# Fitting a minibinder to a face of rings and acids

How does a binder cover exposed aromatic rings while satisfying the carboxylates between them? That was the problem posed by a pentapeptide repeat-containing protein from a Euryarchaeota archaeon, whose loops presented both kinds of side chain.

The target: MDADLKYADIRFTDLTGADLRYADLTYAYLNYADLTNADFQDADLANAVLNYADLTNADFQDADLEDATLVEADLKFAKFSGATVTDANFDDTYWHETMWTDGVRYDTNQA

The starting 74-residue minibinder: DDNGSGLTAAEVAETRMKIKAFVKMFKKADTPDHKLRKVKRIAKDLKLLSKKQIKKSIKEFGFPEELLEKILAQ

A model of the two together, with the target as the first chain:
């Protein structure tokens, strides 16, 4: 639950359904990872790289994503309510019923 | 023809890991647009590999028939 993964290289890993609540993932590399159904509630992802990750149904409620990059990530059903997304890069992400920081679900990129 | 000229063994391995990840995502994709995004990425990465490496990847990663058809259409 309170994993310390700062600077970790976990690219290409299968982390389906992982419990990463409260984890320190600052500066971690999660590119191409399968994070389907992962729980990132209250996690620190500042400066993390999640480009091309599968974040389907991932829960980022109250997570810190400041300066994170999520270029081309799959965000279907993902939840960002209460998350900090300042200066994060959501370019080319896939949205379907994605719950944004305002608690509303969208089919288009709101970042 | 052999399209894999110039890559080191490490670069081939990384390219094949990217293809594996995108194939897994293609299998889960549920809309034509979502699938097409993955097809384009897979096709781009396959062009970096030799014909032998492509055949190996198709077999090892279990390319669905739908994916093969769409890649040939690129």

All structures and outcomes here were computed predictions, not measurements.

On the binder's first helix, Met17, Lys18, Ala21 and Phe22 covered the target's Phe12, Tyr32 and Tyr52, while Lys24 and Lys28 paired with target aspartates. A loop carrying Asp30 led into the second helix, where His34, Arg37, Lys38 and Arg41 met more acids and tyrosines.

## F22Y+K38R

Against the target, the F22Y+K38R candidate was predicted to perform worse than the starting design, our first baseline. Binder Phe22 had rested on target Tyr32 and Tyr52, and Lys38 had paired with target Asp74. No reliable pose emerged, and neither swap could be blamed alone.

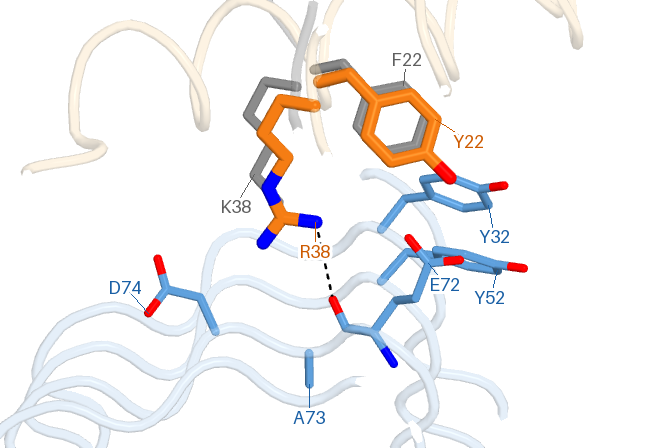
F22Y+K38R near target Tyr32, Tyr52, Glu72 and Asp74, with old side chains gray, new ones orange and target residues blue. Here and below, any dashes link polar atoms that lie close in one sampled model; the description keeps to bonds found in a majority of the models.

## E14Q+K18Y

With E14Q+K18Y, the modelled binder underperformed the baseline. Glutamine removed the charge that had paired with target Arg11, while tyrosine put a ring where lysine had lain against target Phe12 and Tyr32. Either might have hurt, but the new contacts were uncertain.

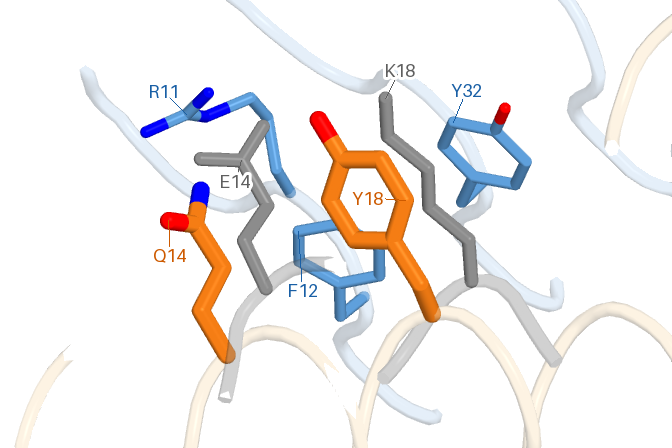
E14Q+K18Y beside target Arg11, Phe12 and Tyr32.

## D30Q

The takeaway for D30Q was that predicted binding deteriorated. The binder's loop aspartate had formed a salt bridge with target Lys76, which neutral glutamine could not reproduce. That bridge may have steadied this version of the loop, though no dependable pose showed the consequences.

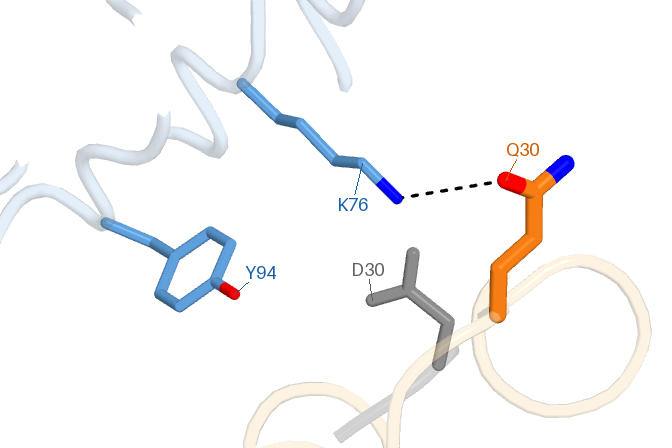
D30Q with target Lys76 and Tyr94.

## K38F

The K38F form performed better than the baseline in the prediction, and replaced it. On the second helix, a salt bridge to target Asp74 gave way to a ring that only grazed that residue. Meanwhile, binder Arg41 gained a hydrogen bond to the backbone of target Glu72. Perhaps the helix settled more comfortably, since the ring's own contact hardly explained the gain.

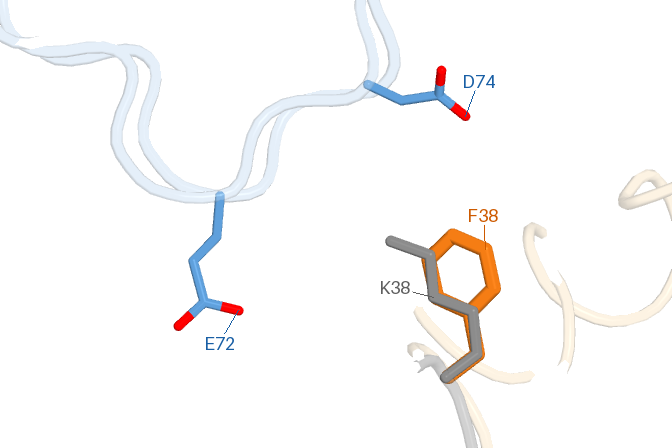
K38F near target Glu72 and Asp74.

## K18G

Assessed computationally, K18G underperformed the new baseline. Glycine gave up most of lysine's contact with target Phe12 and Tyr32. Binder Glu14 and Ala21 picked up packing on those rings, but Arg41 lost its new hydrogen bond. Lysine's long hydrocarbon stem probably mattered, and glycine may also have loosened the helix.

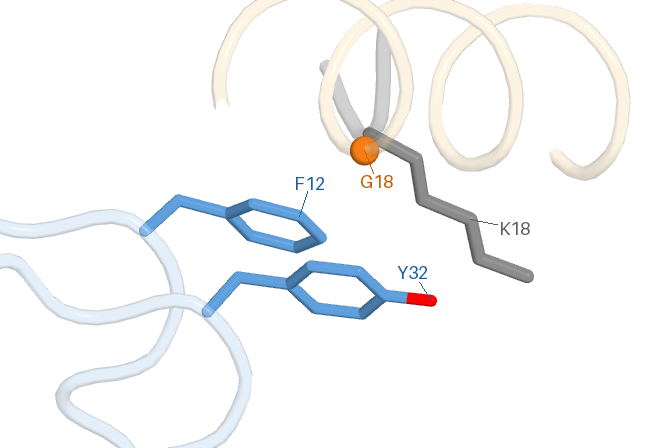
K18G beside target Phe12 and Tyr32.

## K24R+D30A

For K24R+D30A, the upshot was that predicted binding deteriorated sharply. Binder Lys24 had bridged target Asp14 and Asp34, and binder Asp30 had paired with target Lys76. Arginine preserved a charge in a different shape, while alanine removed one. The candidate could not be placed with confidence.

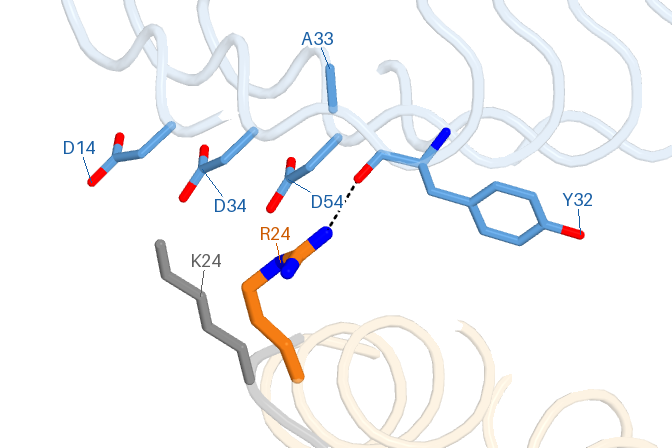
K24R among target Asp14, Tyr32, Asp34 and Asp54.

## D30A

Against the target, D30A alone was predicted to perform worse than the baseline. Like glutamine, alanine gave up the charge facing target Lys76 and left the pose uncertain, suggesting that this baseline depended on that pairing.

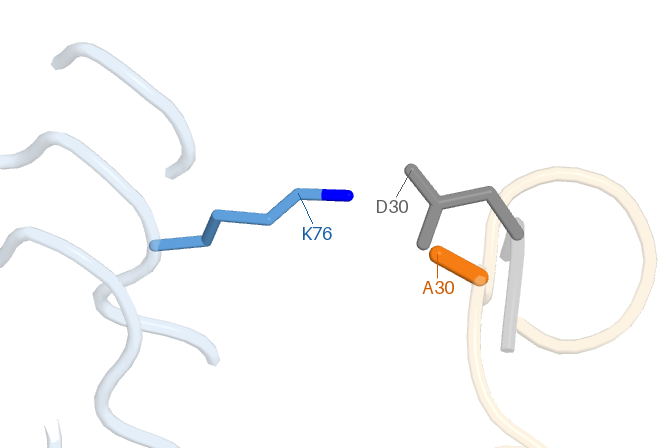
D30A with target Lys76.

## K24R

Carrying K24R alone, the modelled binder underperformed the baseline, without a trustworthy pose. Arginine's broad, flat tip may have fitted poorly where lysine had reached target Asp14 and Asp34. So each half of K24R+D30A was unfavorable by itself in this setting.

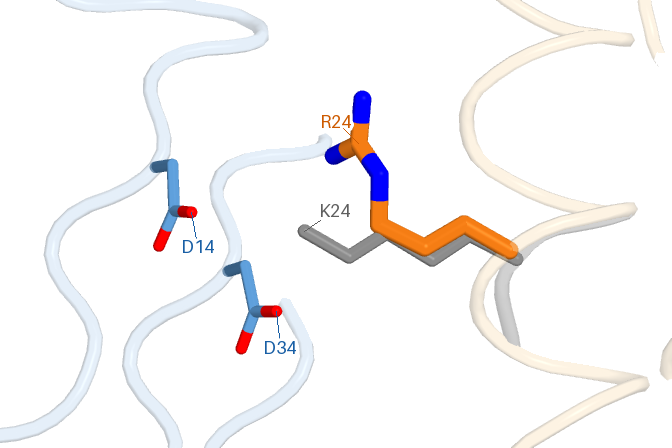
K24R near target Asp14 and Asp34.

## K28Y+D30A

The takeaway for K28Y+D30A was that predicted binding improved, and both swaps joined K38F in the baseline. Binder Lys28 had engaged target Asp34, Thr36 and Asp54. Tyr28 instead used its backbone to hydrogen-bond with target Lys76, while Ala30 settled against target His96. Binder Lys24 left target Asp14 and took over Thr36 and Asp54, although binder His34 and Arg41 lost hydrogen bonds to target Asp74 and Glu72.

Remember that D30A alone had hurt. K28Y apparently made it acceptable, perhaps by giving target Lys76 another partner.

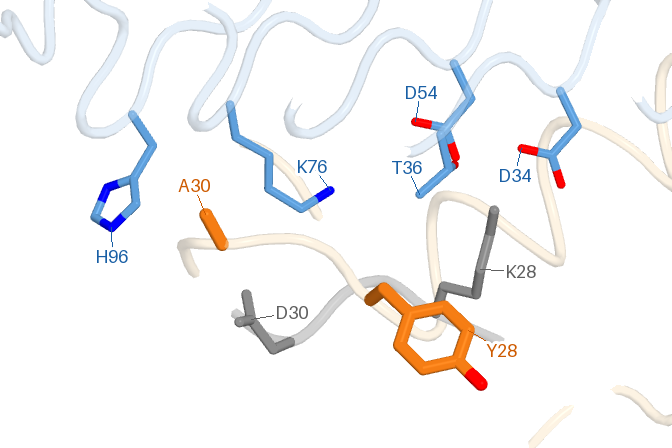
K28Y+D30A among target Asp34, Thr36, Asp54, Lys76 and His96.

## R37Y+F38W

The R37Y+F38W form was predicted to perform far worse than the baseline. Both original residues had leaned on target Tyr94, and binder Arg37 had also hydrogen-bonded to the backbone of target Asp92. Bulkier rings may have disrupted that fit, but no convincing pose resulted.

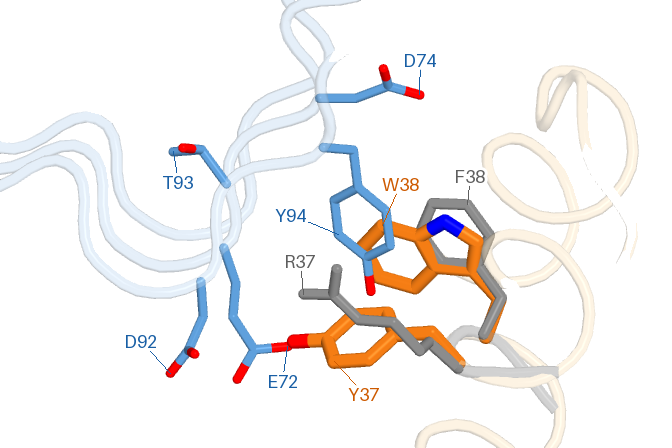
R37Y+F38W laid onto the earlier design's pose, near target Asp74, Asp92 and Tyr94.

## K18F+R37P

With K18F+R37P, the modelled binder fell far short of the baseline, and its placement was uncertain. Phenylalanine replaced the flexible lysine over target Phe12 and Tyr32. Proline removed arginine's reach toward target Asp92 and Tyr94, and risked kinking the second helix. Their effects could not be separated.

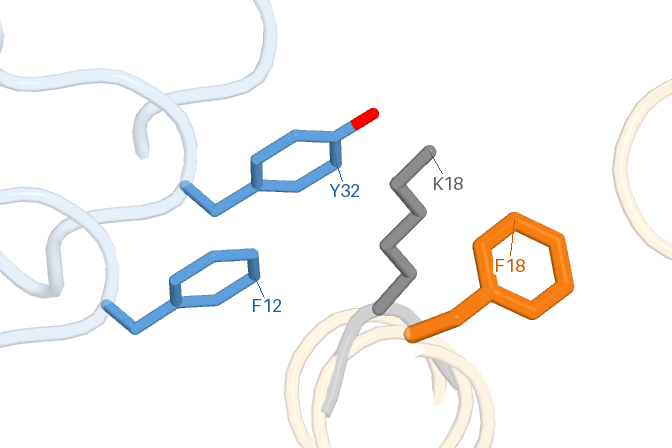
K18F laid onto the earlier design's pose, beside target Phe12 and Tyr32.

## R37Y+F38K

For R37Y+F38K, the message was that predicted binding deteriorated greatly. This candidate undid the favorable K38F swap and removed the arginine that had touched target Asp92 and Tyr94. Its pose was unresolved. Every replacement of binder Arg37 had fared badly, though always alongside another swap.

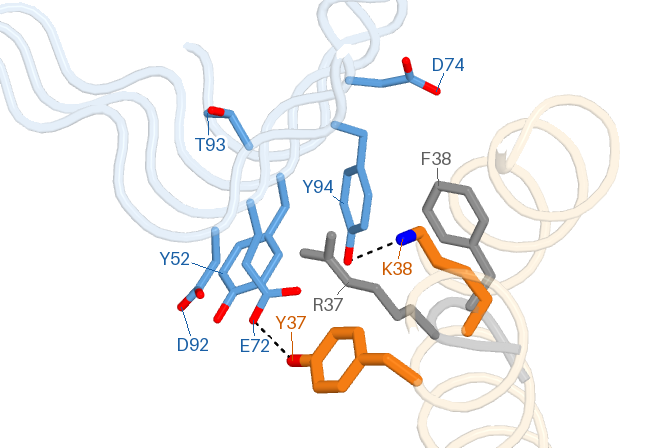
R37Y+F38K near target Tyr52, Glu72, Asp74, Asp92 and Tyr94.

## M17L+K24R

Against the target, M17L+K24R was predicted to perform better than the baseline, and both swaps were kept. Leucine preserved methionine's packing on target Phe12. Arginine retained the salt bridges to target Asp34 and Asp54 and added packing against Asp34.

Why had K24R hurt earlier? Position 24 had since changed partners, which may have made room for arginine, although leucine could equally have supplied the gain.

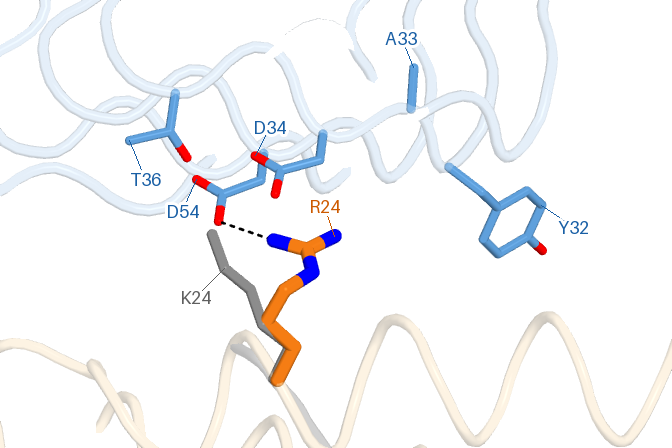
K24R among target Tyr32, Asp34, Thr36 and Asp54.

## F22T

Assessed computationally, F22T outperformed the baseline and was carried forward. Phenylalanine had lain against target Tyr32 and Tyr52, whereas threonine merely brushed Tyr32. Binder Arg41, however, recovered its hydrogen bond to the backbone of target Glu72. Removing bulk from the first helix may have let the second sit better.

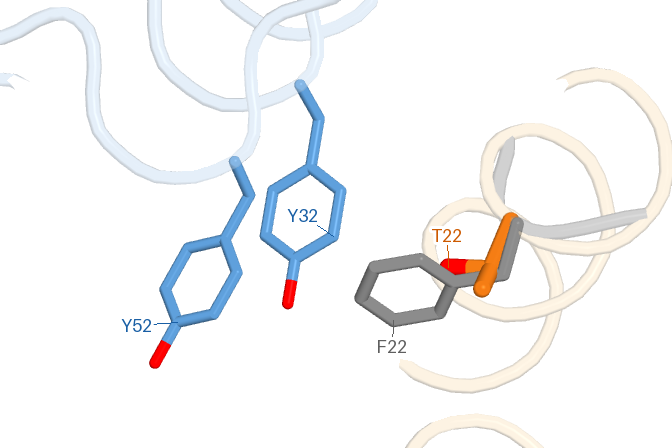
F22T beside target Tyr32 and Tyr52.

## K18E

The takeaway for K18E was a steep fall in predicted binding, with no reliable pose. Where lysine had covered target Phe12 and Tyr32, glutamate offered a shorter stem and a negative charge, probably unwelcome on this acid-rich face.

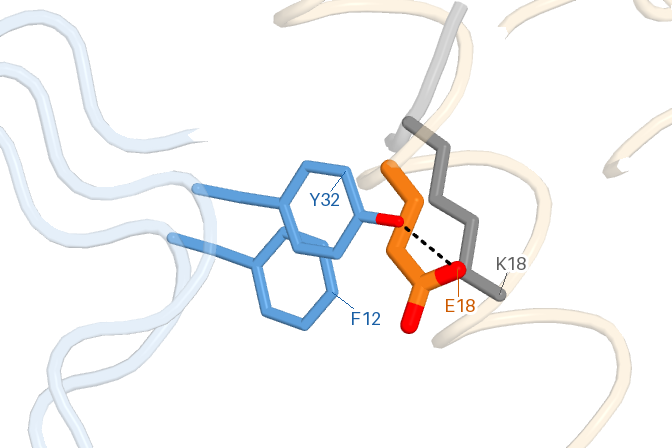
K18E with target Phe12 and Tyr32.

## K18L

The K18L form performed far worse than the baseline in the prediction, and could not be placed securely. Leucine offered hydrocarbon to target Phe12 and Tyr32, so lysine's contribution apparently went beyond greasiness, perhaps to reach or charge.

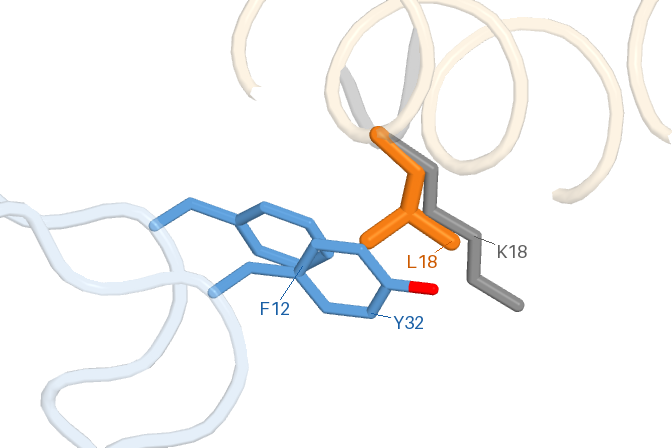
K18L laid onto the earlier design's pose, near target Phe12 and Tyr32.

## K18I

With K18I, the modelled binder underperformed the baseline by a wide margin. Isoleucine still touched target Phe12 and Tyr32, while binder Arg41 lost its packing against target Glu72. Those modest changes hardly explained so large a drop; the missing charge or isoleucine's branching may have contributed.

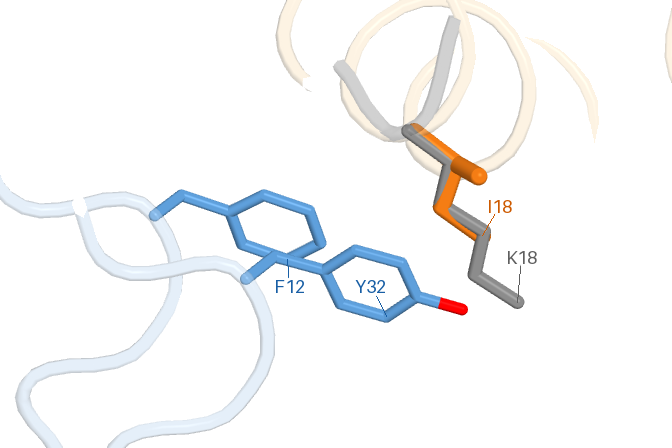
K18I beside target Phe12 and Tyr32.

## L17I

For L17I, the upshot was that predicted binding deteriorated severely. Both isomers rested on target Phe12, so the contacts offered no explanation. Isoleucine's branch next to the backbone may have suited the first helix less well than leucine or methionine did.

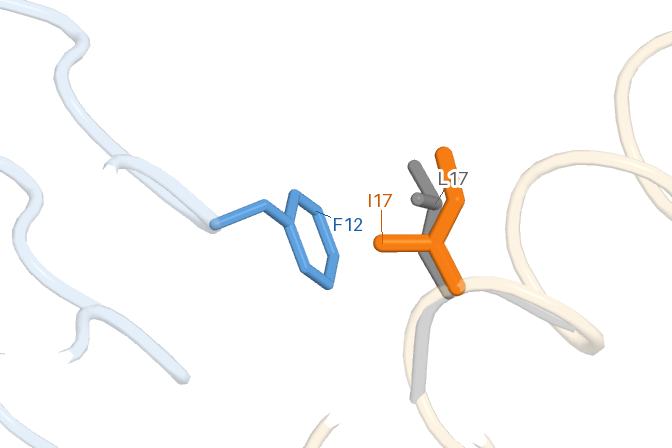
L17I with target Phe12.

## What this target wanted from a binder

The best design combined M17L+F22T+K24R+K28Y+D30A+K38F. It was predicted to bind far better than the start, with a confidently modelled interface.

Its sequence: DDNGSGLTAAEVAETRLKIKATVRMFKYAATPDHKLRFVKRIAKDLKLLSKKQIKKSIKEFGFPEELLEKILAQ

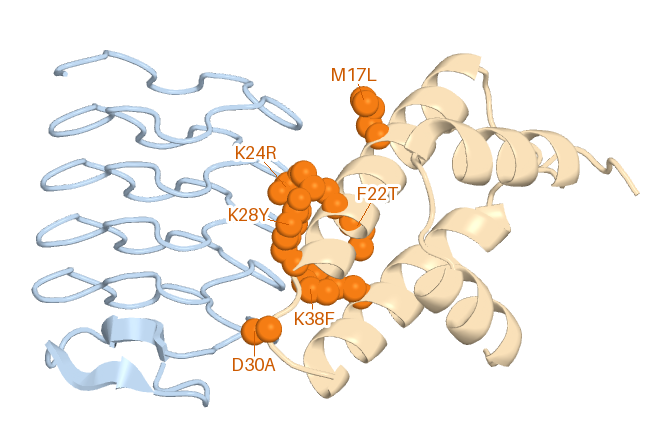
The final complex, with the target pale blue, the binder pale orange and side chains that differ from the start as orange spheres.

On the binder's first helix, the predictions favored covering target Phe12 and Tyr32 with Glu14, Leu17, Lys18 and Ala21. Lysine beat every alternative tried at 18, and small threonine beat phenylalanine at 22. Binder Arg24 supplied positive charge to target Asp34 and Asp54, with Met25 lying against target Asp54 and Asp74. Around the loop, Tyr28 and Ala30 were favored together, meeting target Lys76 and His96.

On the second helix, the favored arrangement gathered His34, Arg37 and Phe38 around target Tyr94. Binder Arg37 and Arg41 reached the target backbone at Asp92 and Glu72, and Arg41 also paired with the latter's charge.

The predictions argued against replacing binder Lys18, putting isoleucine at 17, neutralizing Asp30 on its own and, less conclusively, removing Arg37. They also favored judging each swap among its neighbors, because D30A and K24R each hurt alone in an earlier baseline, yet both belonged to the best design.